# Fitting a nanobody to a fungal protein surface

A glutamate lies among proline, valine and leucine on the strands of this target, a heterokaryon incompatibility domain-containing protein from Monosporascus.

Target sequence: MPQGFQHVPLKLDRGIRVLDLLPSRKRGAPLQCKTREVRLGGRKVRYEALSYVWGARTGDCPIVCNDQELLVTPSCRDALIQLRRSFRIRTLWIDAICIDQSDSGAPERNEQVMLMGLIYHNATRVWKIISMLTKAGRSS

Starting nanobody: QVQLVESGGGLVQAEGSLRLSCLVSGDYFEFYLMGWYRQAPGKQREFVARINYDGTAKYADSVRGRFTISKDNSKKTLYLQMGSLQPEDTAVYYCRLVSLYAYWGQGTQVTVSS

Modelled complex:
Amino acid sequence: MPQGFQHVPLKLDRGIRVLDLLPSRKRGAPLQCKTREVRLGGRKVRYEALSYVWGARTGDCPIVCNDQELLVTPSCRDALIQLRRSFRIRTLWIDAICIDQSDSGAPERNEQVMLMGLIYHNATRVWKIISMLTKAGRSS
Amino acid sequence: QVQLVESGGGLVQAEGSLRLSCLVSGDYFEFYLMGWYRQAPGKQREFVARINYDGTAKYADSVRGRFTISKDNSKKTLYLQMGSLQPEDTAVYYCRLVSLYAYWGQGTQVTVSS
Repeated sequence: MPQGFQHVPLKLDRGIRVLDLLPSRKRGAPLQCKTREVRLGGRKVRYEALSYVWGARTGDCPIVCNDQELLVTPSCRDALIQLRRSFRIRTLWIDAICIDQSDSGAPERNEQVMLMGLIYHNATRVWKIISMLTKAGRSS
Repeated sequence: QVQLVESGGGLVQAEGSLRLSCLVSGDYFEFYLMGWYRQAPGKQREFVARINYDGTAKYADSVRGRFTISKDNSKKTLYLQMGSLQPEDTAVYYCRLVSLYAYWGQGTQVTVSS
């Protein structure tokens, strides 16, 4: 199995990670992103948040985050494909990526979970994600 | 659909060299994140080397300075040049490609005799 994905620990009081989704004109190109820490509620902090309709499931879809392979759910991958811009970075917050899911990250994760209401409140937009891969008799 | 075909494995004496190749069928070859992994008997598959779309390479500490990853976009082929081979390098070597999905090759055996 590949090496586990690792975040750089958060350092700021009320710090959160945001995810800069790199642009691509090629829909089939790998999803590439980089995280950076920002202070929640800080001046000039702008991000859009993703909200999932489905519950979290074990992910097997790769993205490239901070030059590391990170597995995400099909729903997350599909949302990122749809949100990726052709020429500009899109700055996102996604709990599955921006919150450290590792065992050693549990103290940080607990603090981030307590902040989630504020994280969604401070987002410039919240995207409600519905699977686009459902084929139960639907067109296209 | 993407298909990966490795070649170049074999039996080699310690301190010898081998070049592995991975031929990739698929669009967007130049944009893929690609790499080599290996699995020795009874061990977990481990990272060996990867190359980003811009040609920047990363290596596991155990192979740095001895192995070189490269690619040829026109031939849609990923390479691993392995030098100064040691018995510890004995493993099945797998090509891995990351696009919207991850793909593994079938693997090629490398055996380094003392």

Every structure and outcome here reflects a computer model's reading of the interface, with nothing measured at the bench. Each step is compared with the parent sequence, the best design so far. Numbering runs sequentially along each chain rather than by an antibody scheme. Residues belong to the binder unless marked as the target's, and CDR1 to CDR3 are its binding loops.

## Step 1

The starting nanobody has no reliable placement, so its contacts are unknown. What follows from p.Phe31Arg/p.Arg50Tyr/p.Tyr53Leu/p.Ser99Val, spread across all three loops?

Predicted binding is reduced, and the parent sequence stays. The variant cannot be placed reliably either, so contacts offer no explanation.

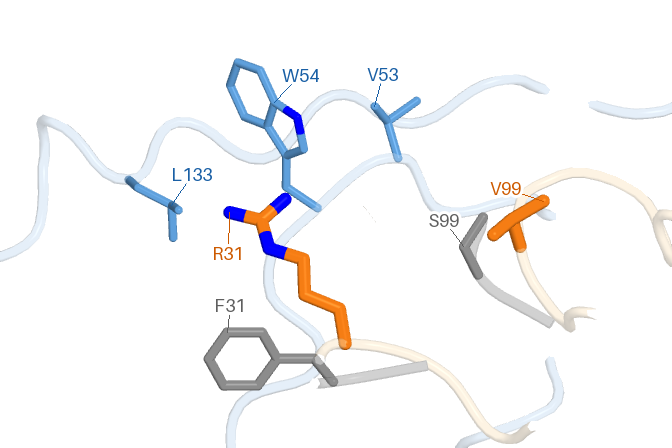
Replacements p.Ser99Val/p.Phe31Arg, with old side chains gray, new ones orange, and target Val53, Trp54 and Leu133 blue. In every panel, a dashed line is a polar contact in that particular model; the description keeps to bonds found in a majority of the models.

## Step 2

From the same unplaced start, what does p.Tyr53Ser/p.Arg96Tyr/p.Leu100Gln/p.Ala102Tyr do, with its first replacement in CDR2 and the rest in CDR3?

This is a far better predicted binder and becomes the parent sequence. Tyr96 and Tyr102 hydrogen-bond to target Glu69, and Tyr102 also rests against target Pro2, Pro62 and Leu71. Gln100 hydrogen-bonds to the backbone of target Arg27 and Ala29 and lies against target Gly28 and Ile81. Ser53 makes little contact. Tyrosine plausibly suits a carboxylate in nonpolar surroundings, although no single replacement can be credited.

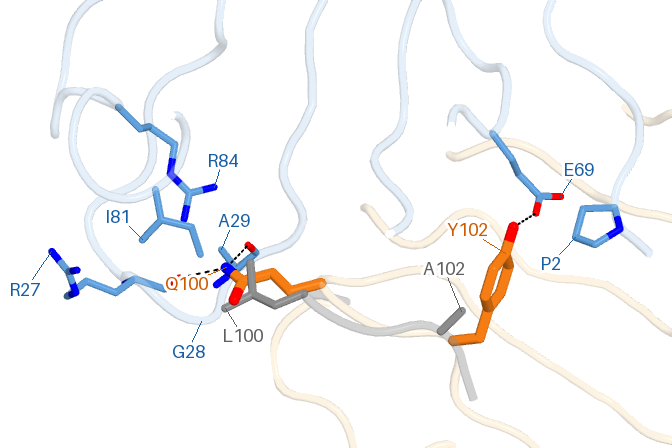
Replacements p.Leu100Gln/p.Ala102Tyr with target Pro2, Arg27, Ala29, Glu69 and Ile81.

## Step 3

In CDR1, the backbone of Phe31 hydrogen-bonds to target Gln32, while Gln100 holds the target's Arg27 to Ala29 loop. How does p.Phe31Thr/p.Gln100Trp fare?

It is predicted to bind much more weakly and is dropped. No dependable pose remains, perhaps because bulky tryptophan cannot reproduce the amide's hydrogen bonds.

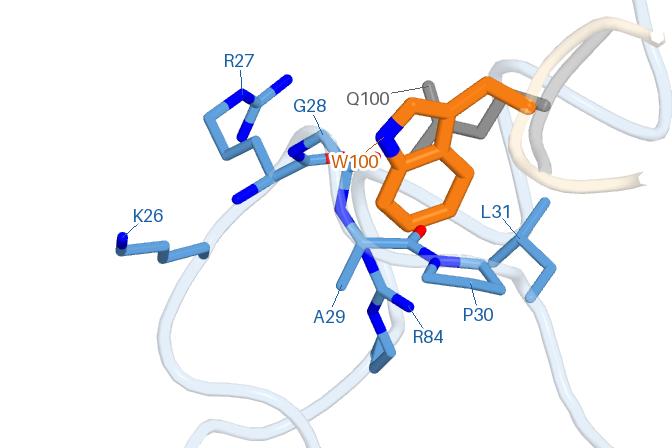
Replacement p.Gln100Trp beside target Arg27, Gly28 and Ala29.

## Step 4

Tyr28 in CDR1 rests on target Lys26, Ala29 and Pro30. Arg50 in CDR2 grazes target Glu69, and Ser99 and Tyr101 in CDR3 brush target Pro62. What comes of p.Tyr28Phe/p.Arg50Ser/p.Ser99Asp/p.Tyr101Trp?

Predicted binding is sharply reduced, so the parent sequence stands. The placement becomes uncertain. Removing a positive charge and adding a negative one may be unfavorable near target Asp67 and Glu69.

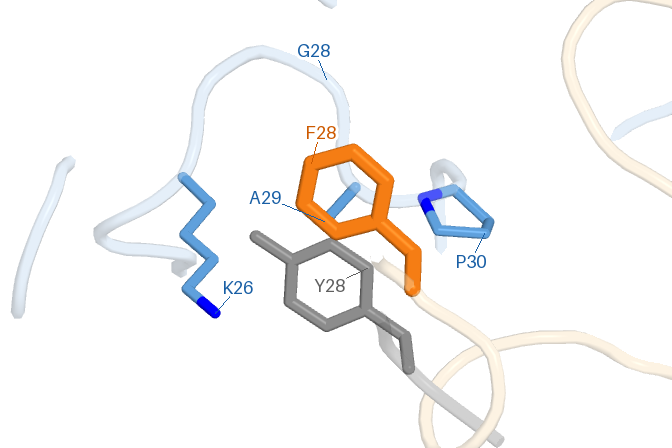
Replacement p.Tyr28Phe with target Lys26, Gly28, Ala29 and Pro30.

## Step 5

Asp54 in CDR2 sits near the like charge of target Asp67, and Ser99 skims target Gly28 to Pro30. Is p.Asp54Ala/p.Ser99Ile expected to help or harm?

The pair is predicted to be very harmful and is discarded. The model finds no convincing pose. Any relief of repulsion may be outweighed by branched isoleucine crowding the target loop.

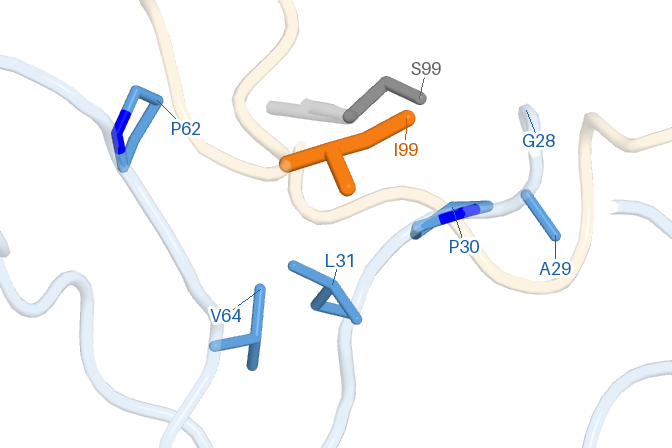
Replacement p.Ser99Ile near target Gly28, Pro30 and Pro62.

## Step 6

Tyr28 leans on target Ala29 and Pro30, which Ser99 only just reaches. What is the effect of p.Tyr28Phe/p.Ser99Arg?

The result is a much poorer predicted binder and is not kept. Its contacts are unresolved, but long, charged arginine seems a greater disturbance than a lost hydroxyl.

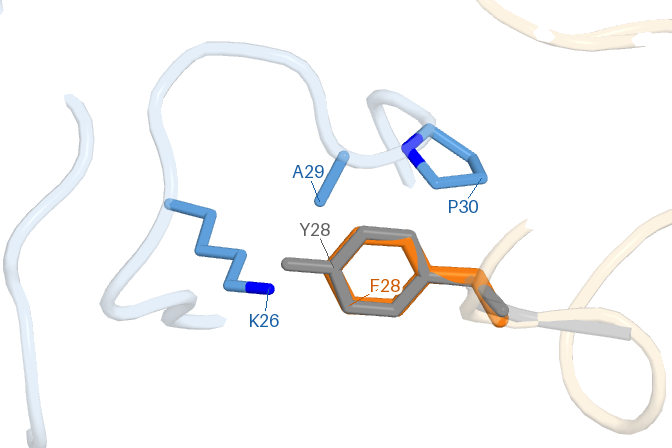
Replacement p.Tyr28Phe beside target Lys26, Ala29 and Pro30.

## Step 7

Tyr28 covers target Lys26, Ala29 and Pro30, and Phe31 bonds through its backbone to target Gln32. How does CDR1 take p.Tyr28Ala/p.Phe31His?

Predicted binding is greatly reduced, leaving the parent sequence in place. No clear pose emerges, and alanine may be too short to cover the loop.

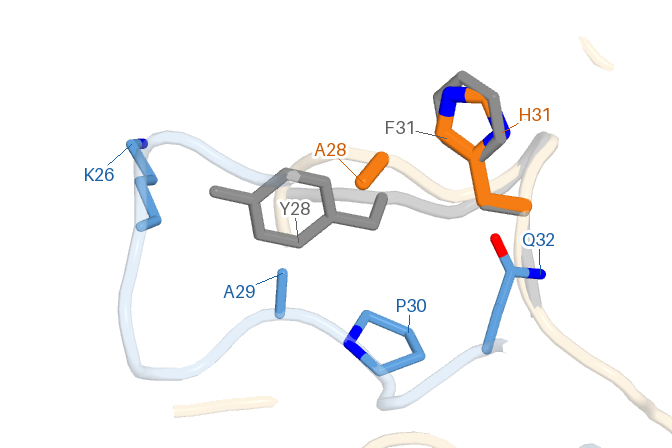
Replacements p.Tyr28Ala/p.Phe31His with target Lys26, Pro30 and Gln32.

## Step 8

Tyr28 lies along the target loop whose backbone Gln100 engages at Arg27 and Ala29. What happens with p.Tyr28His/p.Gln100Glu?

The variant is predicted to bind far more weakly and is set aside. It has no settled placement. Glutamate keeps glutamine's shape but cannot donate side-chain hydrogen bonds, a possible cause alongside the more polar histidine.

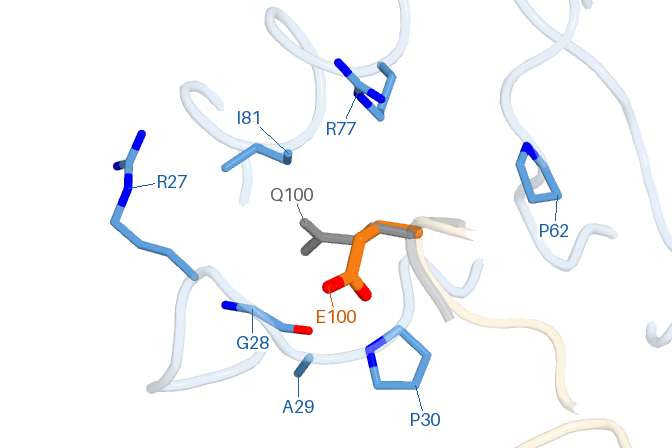
Replacement p.Gln100Glu near target Arg27, Ala29 and Ile81.

## Step 9

Tyr32 in CDR1 rests on target Pro30, and Tyr96 bonds to target Glu69. Ser99 brushes the target loop that Gln100 grips. Where does p.Tyr32Phe/p.Tyr96Gly/p.Ser99Gly/p.Gln100Leu lead?

These replacements are predicted to be strongly harmful, and none is retained. The pose is uncertain. Lost hydrogen bonds and a CDR3 loosened by two glycines could both contribute.

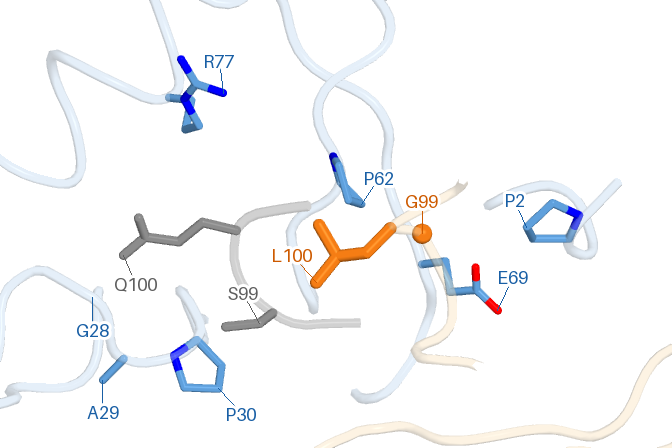
Replacements p.Gln100Leu/p.Ser99Gly with target Gly28, Ala29 and Pro62.

## Step 10

Phe31 meets target Gln32 through its backbone, and Tyr96 hydrogen-bonds to target Glu69. What does p.Phe31Asp/p.Tyr96Arg do by charging both positions?

It gives a far poorer predicted binder, so the parent sequence remains. Although arginine could pair with glutamate, no trustworthy pose appears. Tyrosine's shape may matter, or aspartate may be unwelcome in CDR1.

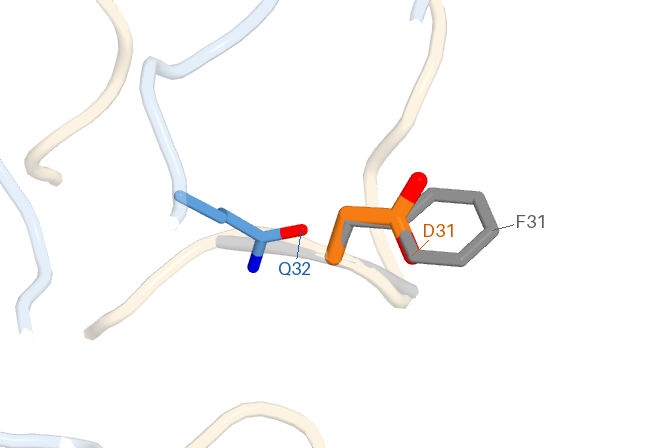
Replacement p.Phe31Asp beside target Gln32.

## Step 11

Tyr28 contacts target Lys26, Ala29 and Pro30, while Arg50 only grazes target Gln3, Asp67 and Glu69. How does p.Tyr28Met/p.Arg50Lys fare?

Predicted binding is improved, making this the parent sequence. Met28 settles against target Lys26, Gly28 and Ala29, and Lys50 forms a salt bridge with target Glu69. Elsewhere, Phe31 gains contact with target Pro30, and Ser53 hydrogen-bonds to target Gln32. Lysine may position its charge better, and flexible methionine may follow the loop more closely, but their effects cannot be separated.

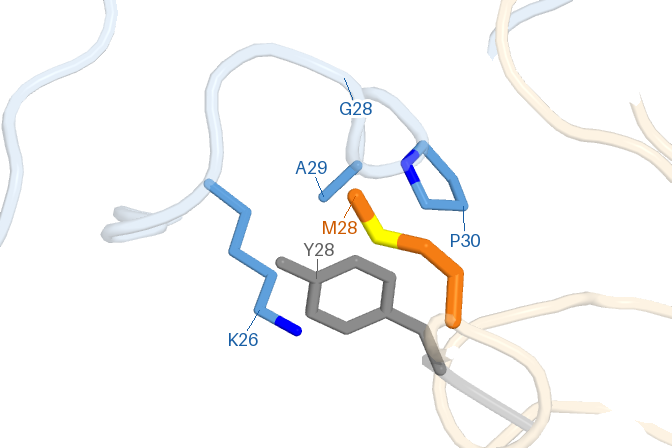
Replacement p.Tyr28Met with target Lys26, Gly28, Ala29 and Pro30.

## Step 12

Tyr96 and Tyr102 now both touch target Pro2 and hydrogen-bond to target Glu69, with Tyr102 also bonding to that proline's backbone. What follows from p.Tyr96Met/p.Tyr102Trp?

Much weaker binding is predicted, and both tyrosines stay. The variant lacks a reliable pose. Its new side chains offer bulk without hydroxyls, which probably leaves the target glutamate short of partners.

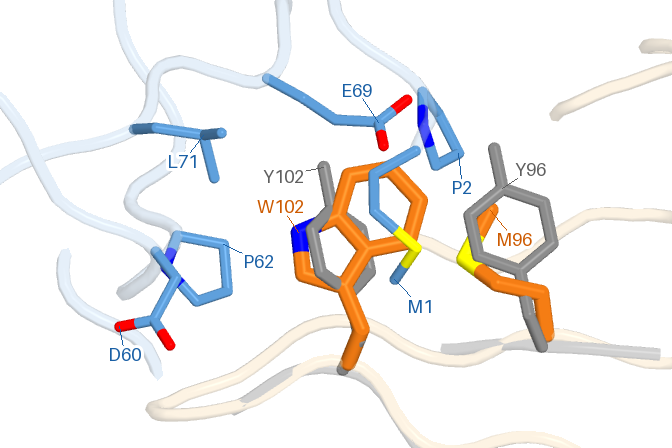
Replacements p.Tyr102Trp/p.Tyr96Met near target Pro2, Glu69 and Leu71.

## Step 13

Tyr96 engages target Pro2 and Glu69, while Ser99 skims target Gly28, Pro30 and Pro62. What about p.Tyr96Asn/p.Ser99Asn?

Predicted binding is steeply reduced, and the parent sequence is kept. The interface is unresolved. Asparagine can donate hydrogen bonds, but may be too short at position 96 or too large at 99.

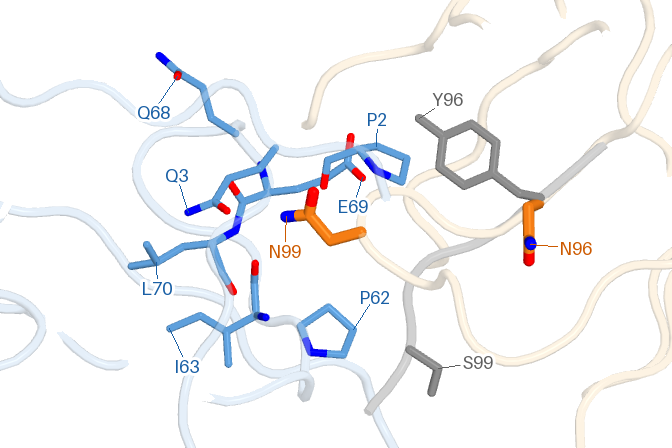
Replacements p.Ser99Asn/p.Tyr96Asn with target Pro2, Pro62 and Glu69.

## Step 14

Phe31 lies against target Pro30, and Tyr101 lightly touches target Pro62 and Arg77. What happens when p.Phe31Met/p.Tyr101Gln removes both rings?

The variant is predicted to bind more tightly and becomes the parent sequence. Met31 keeps the contact with target Pro30, and Gln101 merely brushes target Pro62. New hydrogen bonds reach the target backbone, from framework Tyr37 to target Met1 and from Ser99 to target Gly28. The replaced residues' own contacts explain little, so the gain may reflect a subtle reseating.

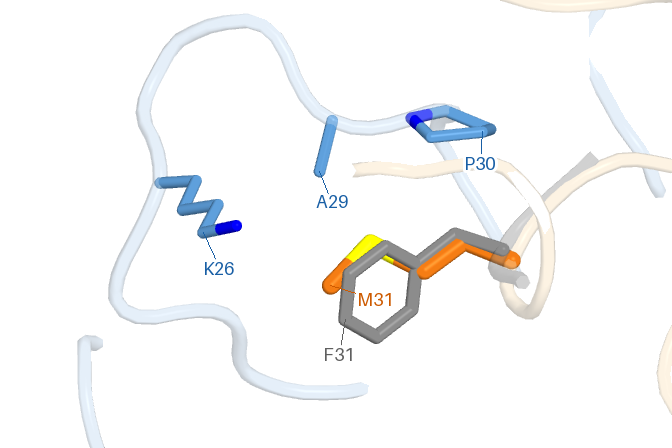
Replacement p.Phe31Met beside target Lys26, Ala29 and Pro30.

## Step 15

Met31 and Tyr32 share target Pro30. In CDR3, Val98 sits against target Pro62, Val64 and Glu69, and Tyr102 bonds to that glutamate amid target Pro2, Pro62 and Leu71. What does p.Met31Leu/p.Tyr32Val/p.Val98Asn/p.Tyr102Asn do?

The set is predicted to be highly harmful and is dropped. No firm placement survives, plausibly because smaller or more polar side chains leave two nonpolar patches poorly covered.

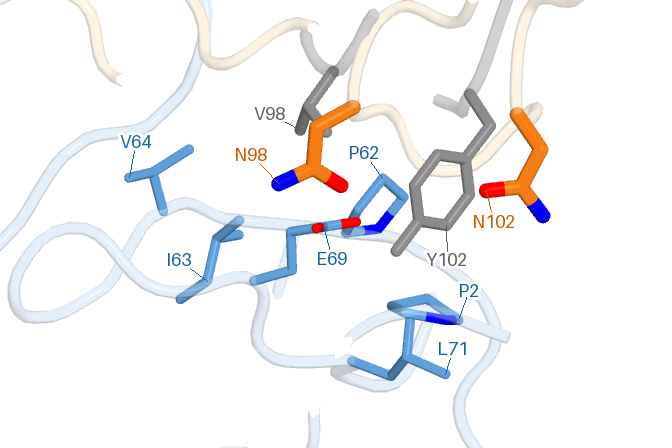
Replacements p.Tyr102Asn/p.Val98Asn with target Pro62, Val64, Glu69 and Leu71.

## Step 16

Lys50 pairs with target Glu69, and Gln100 bonds to the backbone of target Arg27, Gly28 and Ala29. How does p.Lys50Tyr/p.Gln100Arg compare?

It is a much poorer predicted binder, and the parent sequence holds. The pose is again uncertain. Tyrosine cannot form the salt bridge, and arginine may fit badly beside a target loop that already carries positive charge.

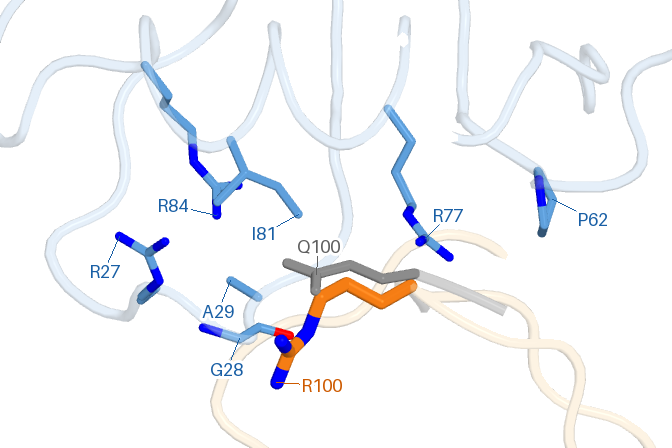
Replacement p.Gln100Arg near target Arg27, Arg77, Ile81 and Arg84.

## What the target wants

The best design combines steps 2, 11 and 14. It is a far better predicted binder than the start, with a confidently modelled interface.

Final sequence: QVQLVESGGGLVQAEGSLRLSCLVSGDMFEMYLMGWYRQAPGKQREFVAKINSDGTAKYADSVRGRFTISKDNSKKTLYLQMGSLQPEDTAVYYCYLVSQQYYWGQGTQVTVSS

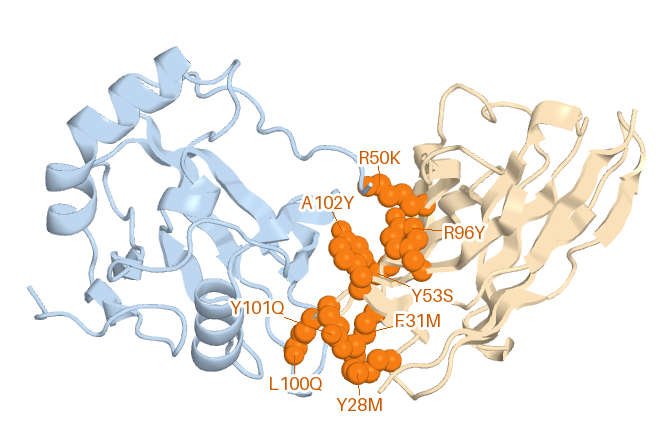
The whole final complex, with the target pale blue, the binder pale orange and side chains that differ from the start as orange spheres.

The predictions favor surrounding target Glu69 with tyrosine hydroxyls at binder positions 96 and 102 and a lysine at 50. Leu33, Val98 and the Tyr102 ring cover the neighboring nonpolar surface, while framework Tyr37 and Phe47 meet the target's amino terminus.

Along the target's Lys26 to Pro30 loop, they favor glutamine at binder position 100 and small serine at 99 for hydrogen bonds to the backbone. Met28, Met31 and Tyr32 supply packing, and Asp27 pairs with target Lys26. Rings appear dispensable at binder positions 28, 31 and 101.

The predictions argue against giving up Tyr96, Ser99, Gln100 or Tyr102, even for a similar shape or a complementary charge. Every variant that does so fares worse, although each carries more than one replacement, so the individual costs remain inferred.